A nanobody against a DUF465 domain-containing protein, one step at a time

The target is a bacterial DUF465 domain-containing protein, and the sequence shown may be one domain of it.

Target sequence: MYGGTRAPARPRAKQNKEVGMEPRDEELIESLLPHNPELKAAYEEHRRLDAEVDKLSSKPFLSPAEQIEKKNLQKRKLIEKDKIMRILAEHRRSQAAGERA

Starting nanobody: EVQLVESGGGLVQPGGSLRLSCAASGRTLGLGGIAWFRQAPGQEREFVAGINTYGGTKLYADSVRGRFTNSRDNSKNTLYLQMNSLRAEDTAVYYCAARGFLSSSDPDDPSSYSYWGQGTLVTVSS

Here is the predicted structure of the unmutated complex.
Amino acid sequence: MYGGTRAPARPRAKQNKEVGMEPRDEELIESLLPHNPELKAAYEEHRRLDAEVDKLSSKPFLSPAEQIEKKNLQKRKLIEKDKIMRILAEHRRSQAAGERA
Amino acid sequence: EVQLVESGGGLVQPGGSLRLSCAASGRTLGLGGIAWFRQAPGQEREFVAGINTYGGTKLYADSVRGRFTNSRDNSKNTLYLQMNSLRAEDTAVYYCAARGFLSSSDPDDPSSYSYWGQGTLVTVSS
Repeated sequence: MYGGTRAPARPRAKQNKEVGMEPRDEELIESLLPHNPELKAAYEEHRRLDAEVDKLSSKPFLSPAEQIEKKNLQKRKLIEKDKIMRILAEHRRSQAAGERA
Repeated sequence: EVQLVESGGGLVQPGGSLRLSCAASGRTLGLGGIAWFRQAPGQEREFVAGINTYGGTKLYADSVRGRFTNSRDNSKNTLYLQMNSLRAEDTAVYYCAARGFLSSSDPDDPSSYSYWGQGTLVTVSS
């Protein structure tokens, strides 16, 4: 509804609301990539899907079929993100279990 | 953390050109994209141009397509915005922004971007 007379909200310097993704998550992912083939596969597929979405987003107009394709690519990106987050959660549980003697 | 520093803003006449730079530093390996946004007084931030770090796909807002060209120097983690044929409506503070590789799939949505520079002012006036 409103366009632009409110004071602009600069994005917060800290990432207080990026869904499910914190800087520590990205750091952990980078450290685990050499050691976890399942993580590496999901990471690479997510990167590929992200680039495919951007290719469609780079067009000034999308056909109805392209609009559907973009939506499907976005869904597949979410699936890969969920796999990544599951792997991180499992790793964190393994670390916590190991620390409890 | 990622730090972004913009430069190259200034005063230019209509029809003129400027080149903006955005230097990214810190932990940049996890970035999915780097983009330019702009904000004029009384308006919301709007997407201008961006680059996906996987394969280098370039994106442009319709309002700047054909006039602005973005590019990236891979060796320096620097994004450039060449702005040609500038118009009064291009007057704004230009922000560099970066998003993590798992961020939202909407490259033109400011909420997809977690890291922001301080901005550089571009004024197009006769």

Nothing here was measured in a lab: the structures are computed, and each effect is called from how a structure prediction model scores the interface. Residue numbers simply count along each chain as shown.

Step 1. Is the Y54K variant a weaker or stronger partner for the target than the starting nanobody? Prediction: Weaker, it appears. Y54 sits in the binder's CDR2 loop, where its ring lies against R47, R48 and A51 on a target helix. In the model, K54 still reaches R47 and A51 but loses R48. The binder also shifts, and nearby T53 gives up its hydrogen bond to the target's R47. A likely reason is that lysine swaps a broad aromatic ring for a positive charge beside two arginines. The mutation is dropped, and the starting nanobody remains the best design so far.

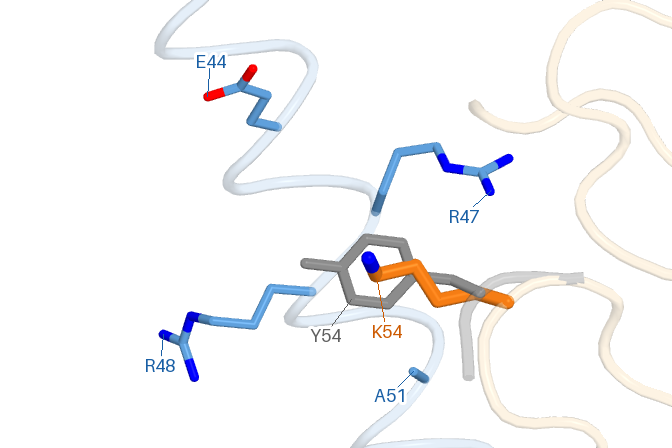
Close-up of Y54K, with the old side chain in gray, the new one in orange and the target's E44, R47, R48 and A51 in blue. In every panel, a dashed line is a polar contact in that particular model; the description keeps to bonds found in a majority of the models.

Step 2. Imagine a version of this binder that differs from the best design so far only by G100R/F101Y. How would its affinity for the target compare? Prediction: Lower affinity than the reference. Both residues sit in CDR3. G100 merely skirts the target's E26, while F101 nestles among E26, I29, Y43 and R47, and its backbone hydrogen-bonds to H46. After the change, R100 lies against the target's E22. Y101 gains a hydrogen bond to the backbone of Y43 but loses its contacts with E26 and I29 and the backbone bond to H46. Perhaps the added hydroxyl suits this partly greasy spot less well than a plain ring, though the pair can't be separated. Neither mutation is kept.

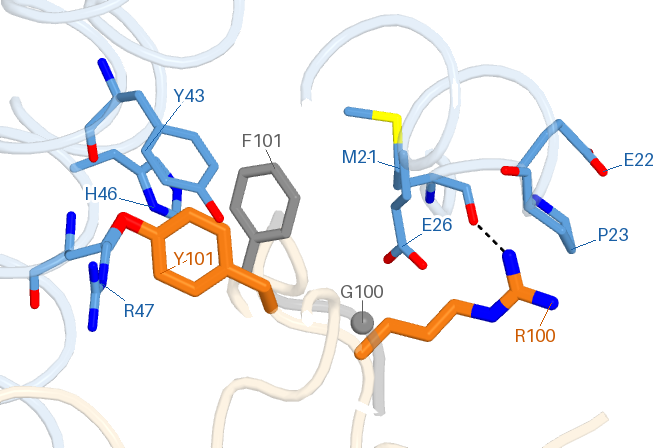
Close-up of G100R/F101Y, with the target's M21, E22, P23, E26, Y43, H46 and R47 drawn.

Step 3. Could you please describe how the L29I/Y54N variant fares against the target compared with the best design so far? Prediction: It fares worse. In CDR1, I29 rests on the target's E30 just as L29 did. The visible change is in CDR2: N54 hydrogen-bonds to the backbone of R47 but no longer touches R48 or A51, and T53 again loses its bond to R47. An inference is that the short asparagine covers too little of the helix surface that the tyrosine ring spans. Since the two mutations came together, L29I may share the blame. Both are set aside.

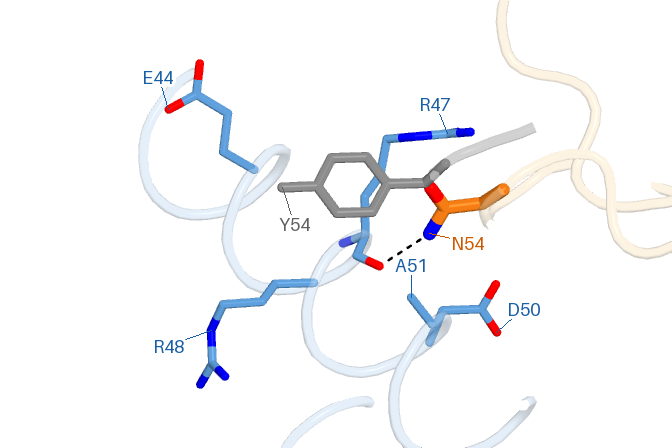
Close-up of Y54N from the L29I/Y54N variant, with the target's E44, R47, R48, D50 and A51 drawn.

Step 4. Is the R27H/P107Y variant a weaker or stronger partner for the target? Prediction: Stronger, it appears. R27, in CDR1, forms salt bridges with the target's E26, E27 and E30; H27 only grazes E27 and E30. In CDR3, P107 rests on D54, whereas Y107 lies against S57. The backbone of L31 gains a hydrogen bond to the target's R47, while D106 loses one to Q74. Losing those salt bridges should not help by itself, so the larger, aromatic Y107 may be what pays, but this step can't prove it. Both mutations are carried forward, and this becomes the best design so far.

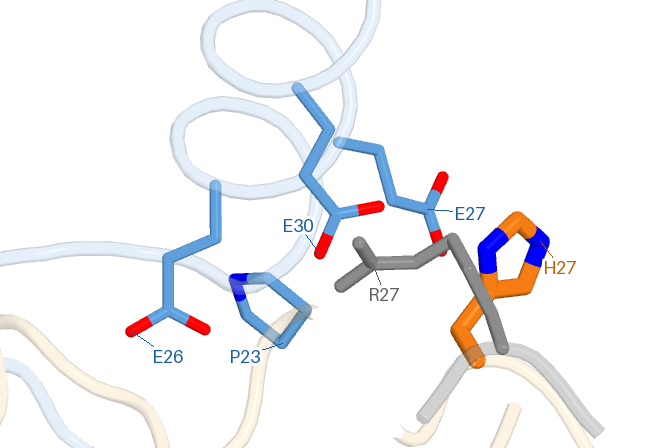
Close-up of R27H from the R27H/P107Y variant, with the target's P23, E26, E27 and E30 drawn.

Step 5. Imagine a version of this binder that differs from the best design so far only by R99W. How would its affinity for the target compare? Prediction: Much lower affinity than the reference. R99, in CDR3, forms salt bridges with two acidic residues on the target, D50 and D54. With W99 the model no longer settles on a trustworthy arrangement, so the new side chain's contacts can't be read. The plain inference is about charge: tryptophan is large and aromatic, but it has no positive charge to offer two aspartates. R99 stays.

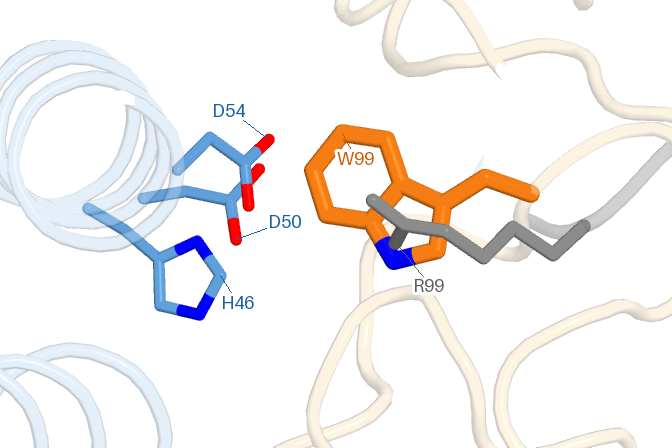
Close-up of R99W, with the target's H46, D50 and D54 drawn.

Step 6. Could you please describe how the G30L/N52D variant fares against the target compared with the best design so far? Prediction: It fares far worse. In CDR1, L30 gains contact with the target's E26 and E30, but the backbone hydrogen bond from G30 to E30 goes. In CDR2, N52 hydrogen-bonds to D50 and D54; D52 still touches A51 and D54 but makes neither bond. A likely reason is repulsion, since the mutation sets a negative charge among the target's aspartates. The step doesn't separate that from any effect of G30L. Both mutations are dropped.

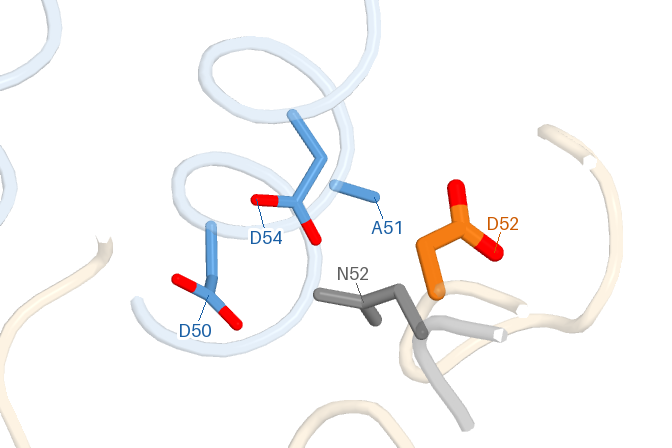
Close-up of N52D from the G30L/N52D variant, with the target's D50, A51 and D54 drawn.

Step 7. Is the G100N/P110S variant a weaker or stronger partner for the target? Prediction: Much weaker, it appears. Both positions are in CDR3, and neither does much at the interface beforehand: G100 comes only lightly near the target's E26, and P110 has no steady contact. Afterwards the model gives no reliable placement for either new side chain. The contacts therefore don't explain so large a drop, nor do they say which mutation matters more. The best design so far is unchanged.

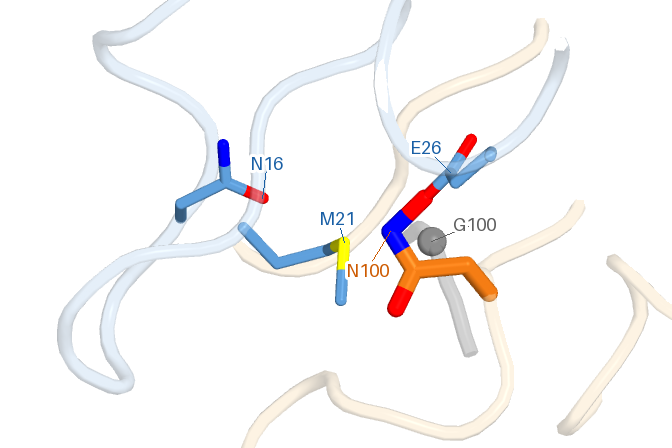
Close-up of G100N from the G100N/P110S variant, with the target's N16, M21 and E26 drawn.

Step 8. Imagine a version of this binder that differs from the best design so far only by G55D. How would its affinity for the target compare? Prediction: Higher affinity than the reference. G55, in CDR2, has no side chain to offer and no steady contact with the target. D55 forms a salt bridge with the target's K55, a simple match of opposite charges that probably accounts for the gain. The binder also resettles: the backbone of T53 now hydrogen-bonds to R47 and Y107 reaches D54, while the backbone bond from L31 to R47 is lost. G55D is carried forward, joining R27H and P107Y in the best design so far.

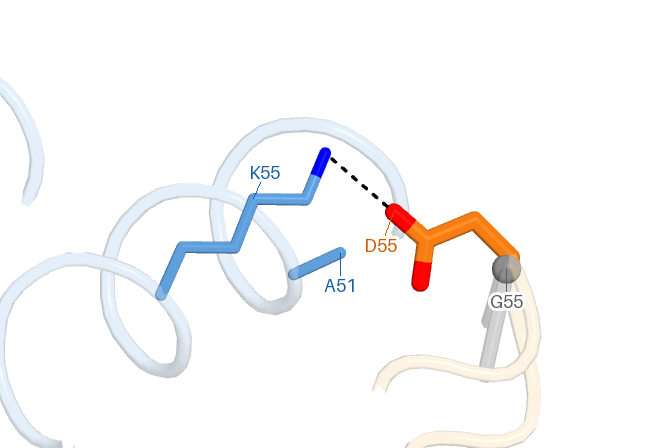
Close-up of G55D, with the target's A51 and K55 drawn.

Step 9. Could you please describe how the L59K/S114A variant fares against the target compared with the best design so far? Prediction: It fares far worse. At the edge of CDR2, L59 rests on the target's D54. K59 does more there on paper, with a salt bridge to D54 and contact with S58. In CDR3, A114 sits lightly near V19, where S114 was near Q15 and E22. Elsewhere, hydrogen bonds disappear: H27 to E30, and the backbones of L29 to Y43 and F101 to H46. It may be that one new charge pair can't repay those losses, although the two mutations remain tangled. Both are rejected.

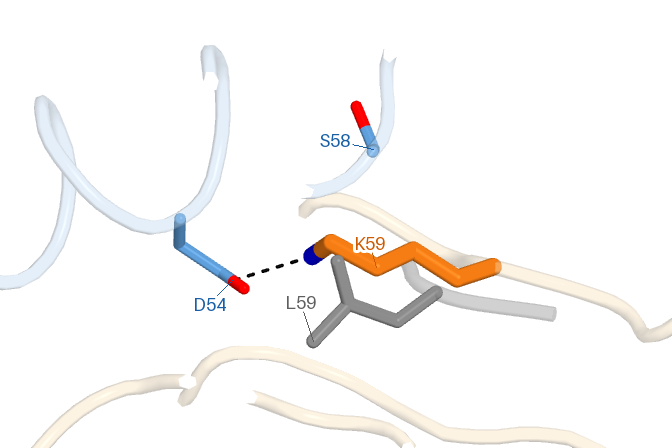
Close-up of L59K from the L59K/S114A variant, with the target's D54 and S58 drawn.

Step 10. Is the T53Y/S111N variant a weaker or stronger partner for the target? Prediction: Weaker, it appears. T53, in CDR2, hydrogen-bonds to the target's R47 through both its backbone and its side chain; Y53 keeps only the backbone bond. In CDR3, N111 moves onto Q15, where S111 had been loosely near R10. D106 also gains a salt bridge with K70. Possibly the bulky ring is a poor replacement for a small side chain already bonded to R47, but S111N could contribute too. Neither mutation is kept.

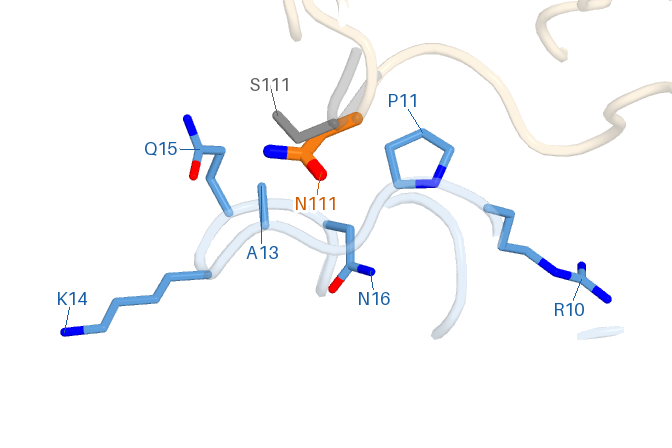
Close-up of S111N from the T53Y/S111N variant, with the target's R10, P11, A13, K14, Q15 and N16 drawn.

Step 11. Imagine a version of this binder that differs from the best design so far only by S104G. How would its affinity for the target compare? Prediction: Comparable affinity, roughly unchanged. S104 is in CDR3 and comes only lightly near the target's K77; G104 has no steady contact at all. The binder shifts a little in the model, but a side chain that contributes so little presumably leaves little to lose. The mutation is not carried forward.

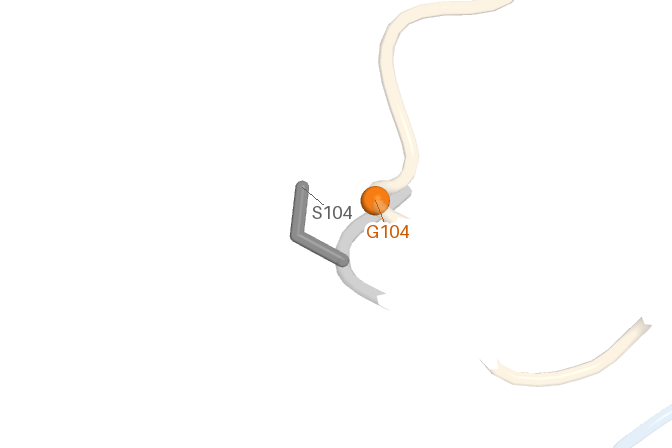
Close-up of S104G, with no target residue near enough to be drawn.

Step 12. Could you please describe how the N52R/Y54Q variant fares against the target compared with the best design so far? Prediction: It fares far worse. Both residues are in CDR2. N52 hydrogen-bonds to the target's D50 and D54 and touches A51, while Y54 covers R47, R48 and A51. With R52 and Q54, the model finds no dependable arrangement, so no new contacts can be described. Arginine's charge ought to suit two aspartates, so its much greater size may be the difficulty at 52, though Y54Q came along with it. Both mutations are dropped.

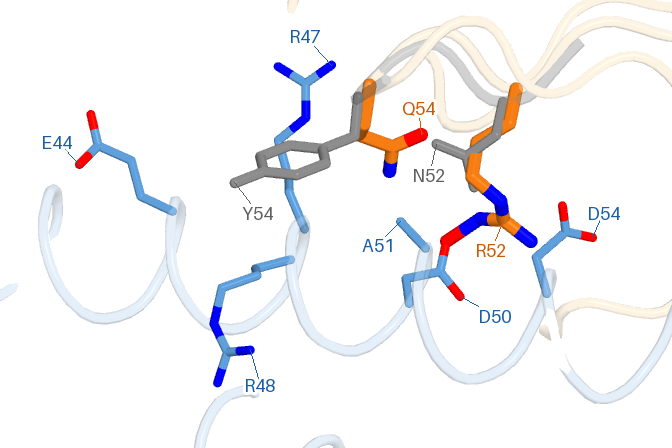
Close-up of N52R/Y54Q, with the target's E44, R47, R48, D50, A51 and D54 drawn.

Step 13. Is the S103K/S104D variant a weaker or stronger partner for the target? Prediction: Apparently neither. These neighbours in CDR3 both start out lightly near the target's K77. K103 ends with no steady contact, and D104 only skims L78 and K81. Charges that never engage the target closely would be expected to change little, which fits this result. The best design so far stays as it was.

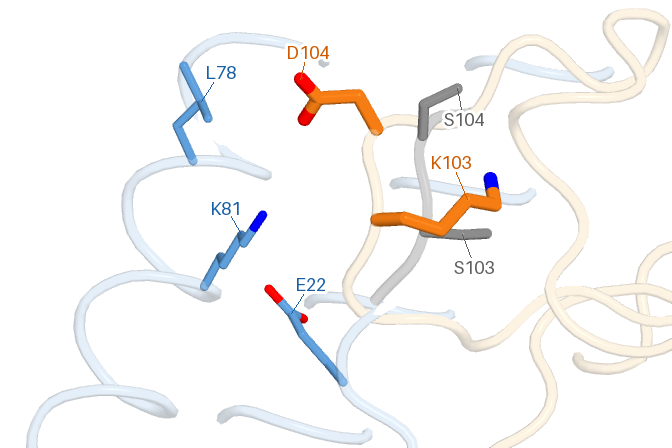
Close-up of S103K/S104D, with the target's E22, L78 and K81 drawn.

Step 14. Imagine a version of this binder that differs from the best design so far only by H27R/G30L. How would its affinity for the target compare? Prediction: Higher affinity than the reference. Both residues are in CDR1. H27 touches the target's E27 and E30 and hydrogen-bonds to E30; R27 touches the same pair and forms salt bridges with both. G30 is barely in contact, whereas L30 lies against E26, I29 and Y43. The gain plausibly reflects a positive charge facing glutamates and a greasy side chain meeting I29 and Y43, with the shares unknown. Both are carried forward, so position 27 is arginine again, alongside L30, D55 and Y107 in the best design so far.

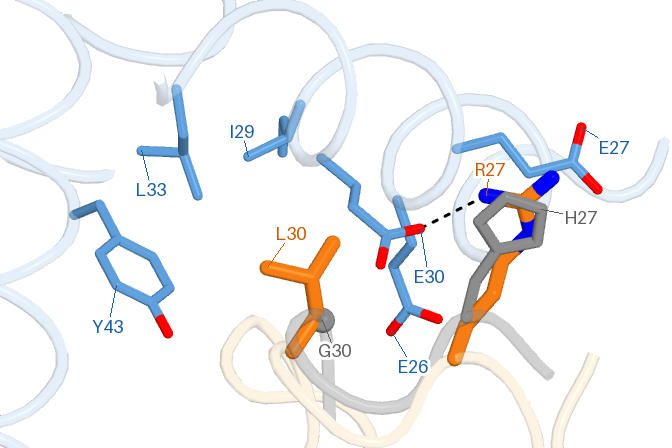
Close-up of H27R/G30L, with the target's E26, E27, I29, E30, L33 and Y43 drawn.

Step 15. Could you please describe how the Y54Q variant fares against the target compared with the best design so far? Prediction: It fares worse. Here the CDR2 mutation stands alone. Q54 hydrogen-bonds to the target's R47 and still touches A51, but it loses R48. Since even a new hydrogen bond doesn't make up the difference, the missing aromatic ring is the likeliest cause. Y54 stays.

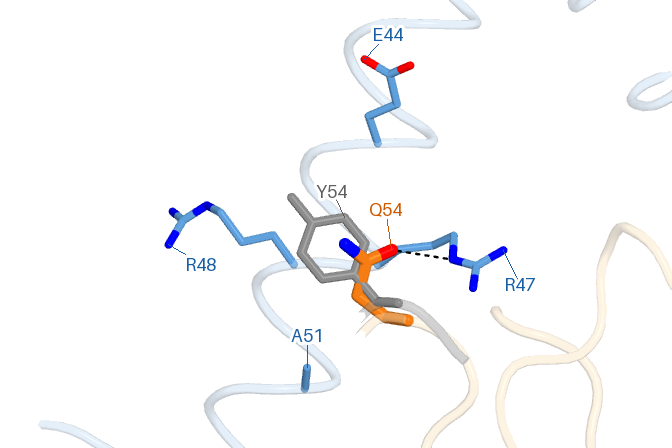
Close-up of Y54Q, with the target's E44, R47, R48 and A51 drawn.

Step 16. Is the G33N/L59K variant a weaker or stronger partner for the target? Prediction: Weaker, it appears. N33, in CDR1, gains a hydrogen bond to the target's D54, and K59, in CDR2, adds a salt bridge to that same residue. Yet R99 loses its salt bridges with both D50 and D54, and the backbone of L29 lets go of Y43. The new polar groups may be competing with R99 for D54, an inference that can't be pinned on either mutation alone. Both are set aside.

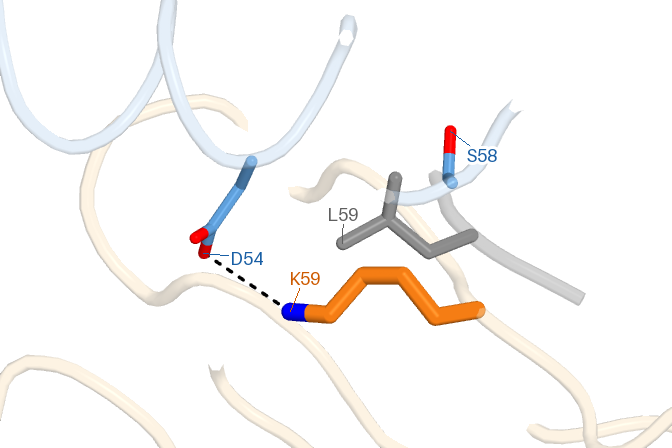
Close-up of L59K from the G33N/L59K variant, with the target's D54 and S58 drawn.

Step 17. Imagine a version of this binder that differs from the best design so far only by G100S/S114A. How would its affinity for the target compare? Prediction: Comparable affinity, roughly unchanged. Neither CDR3 residue has steady contact beforehand. S100 comes loosely near the target's V19, M21 and E26, and A114 near N16 and V19. Small side chains making only glancing contact would be expected to matter little. Neither mutation is adopted.

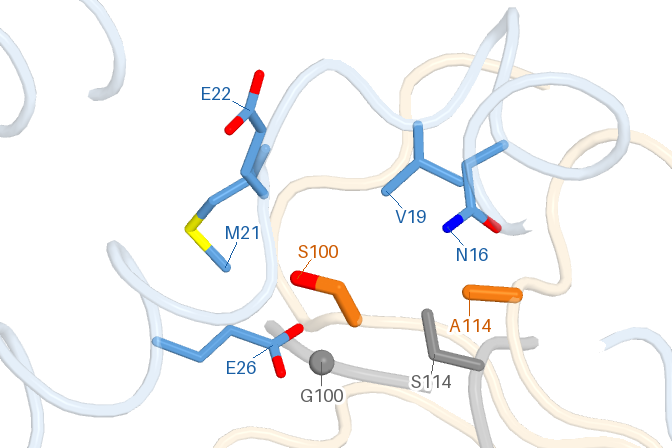
Close-up of G100S/S114A, with the target's N16, V19, M21, E22 and E26 drawn.

The best design overall is therefore the one from step 14. It differs from the starting nanobody by G30L/G55D/P107Y, and it is predicted to be a far stronger partner than that start.

Final nanobody: EVQLVESGGGLVQPGGSLRLSCAASGRTLLLGGIAWFRQAPGQEREFVAGINTYDGTKLYADSVRGRFTNSRDNSKNTLYLQMNSLRAEDTAVYYCAARGFLSSSDYDDPSSYSYWGQGTLVTVSS

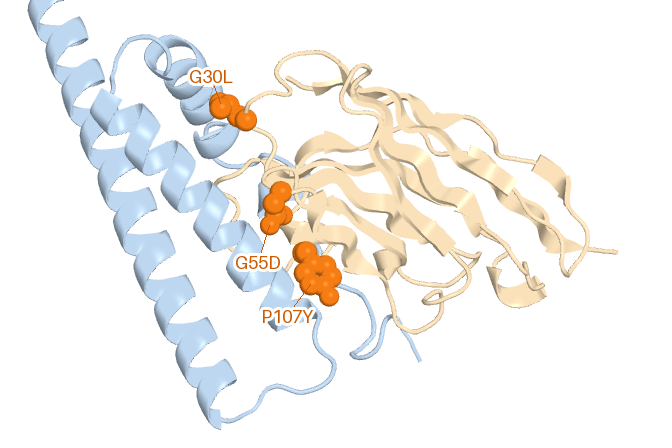
The whole final complex, with the target in pale blue, the binder in pale orange and the side chains that differ from the start as orange spheres.

What does this target want from a binder? The predictions favor matching its charged helices residue by residue. Its acidic D50 and D54 call for a positive side chain at 99 and a hydrogen-bonding one of modest size at 52. R99W fares far worse alone, as do both pairs that alter N52. Arginine at 27 suits E27 and E30, though histidine there was also part of a winning pair. Aspartate at 55 answers the target's K55, the clearest single gain.

Around R47, R48 and A51, an aromatic ring at 54 is favored: lysine and glutamine each fare worse alone, and asparagine does so in a pair. T53 supports it by bonding to R47. F101 fills the spot around I29, Y43 and H46, and leucine at 30 probably adds greasy contact beside it. Tyrosine at 107 is a reasonable choice, but its own share is untested.

The predictions advise against negative charge at 52 and, more tentatively, against lysine at 59, which loses in two different pairs despite its salt bridge to D54. Positions 103 and 104 look tolerant. Position 100 accepts serine, while its arginine and asparagine variants lose in pairs. The broader lesson is that a new contact counts only if the established ones survive it.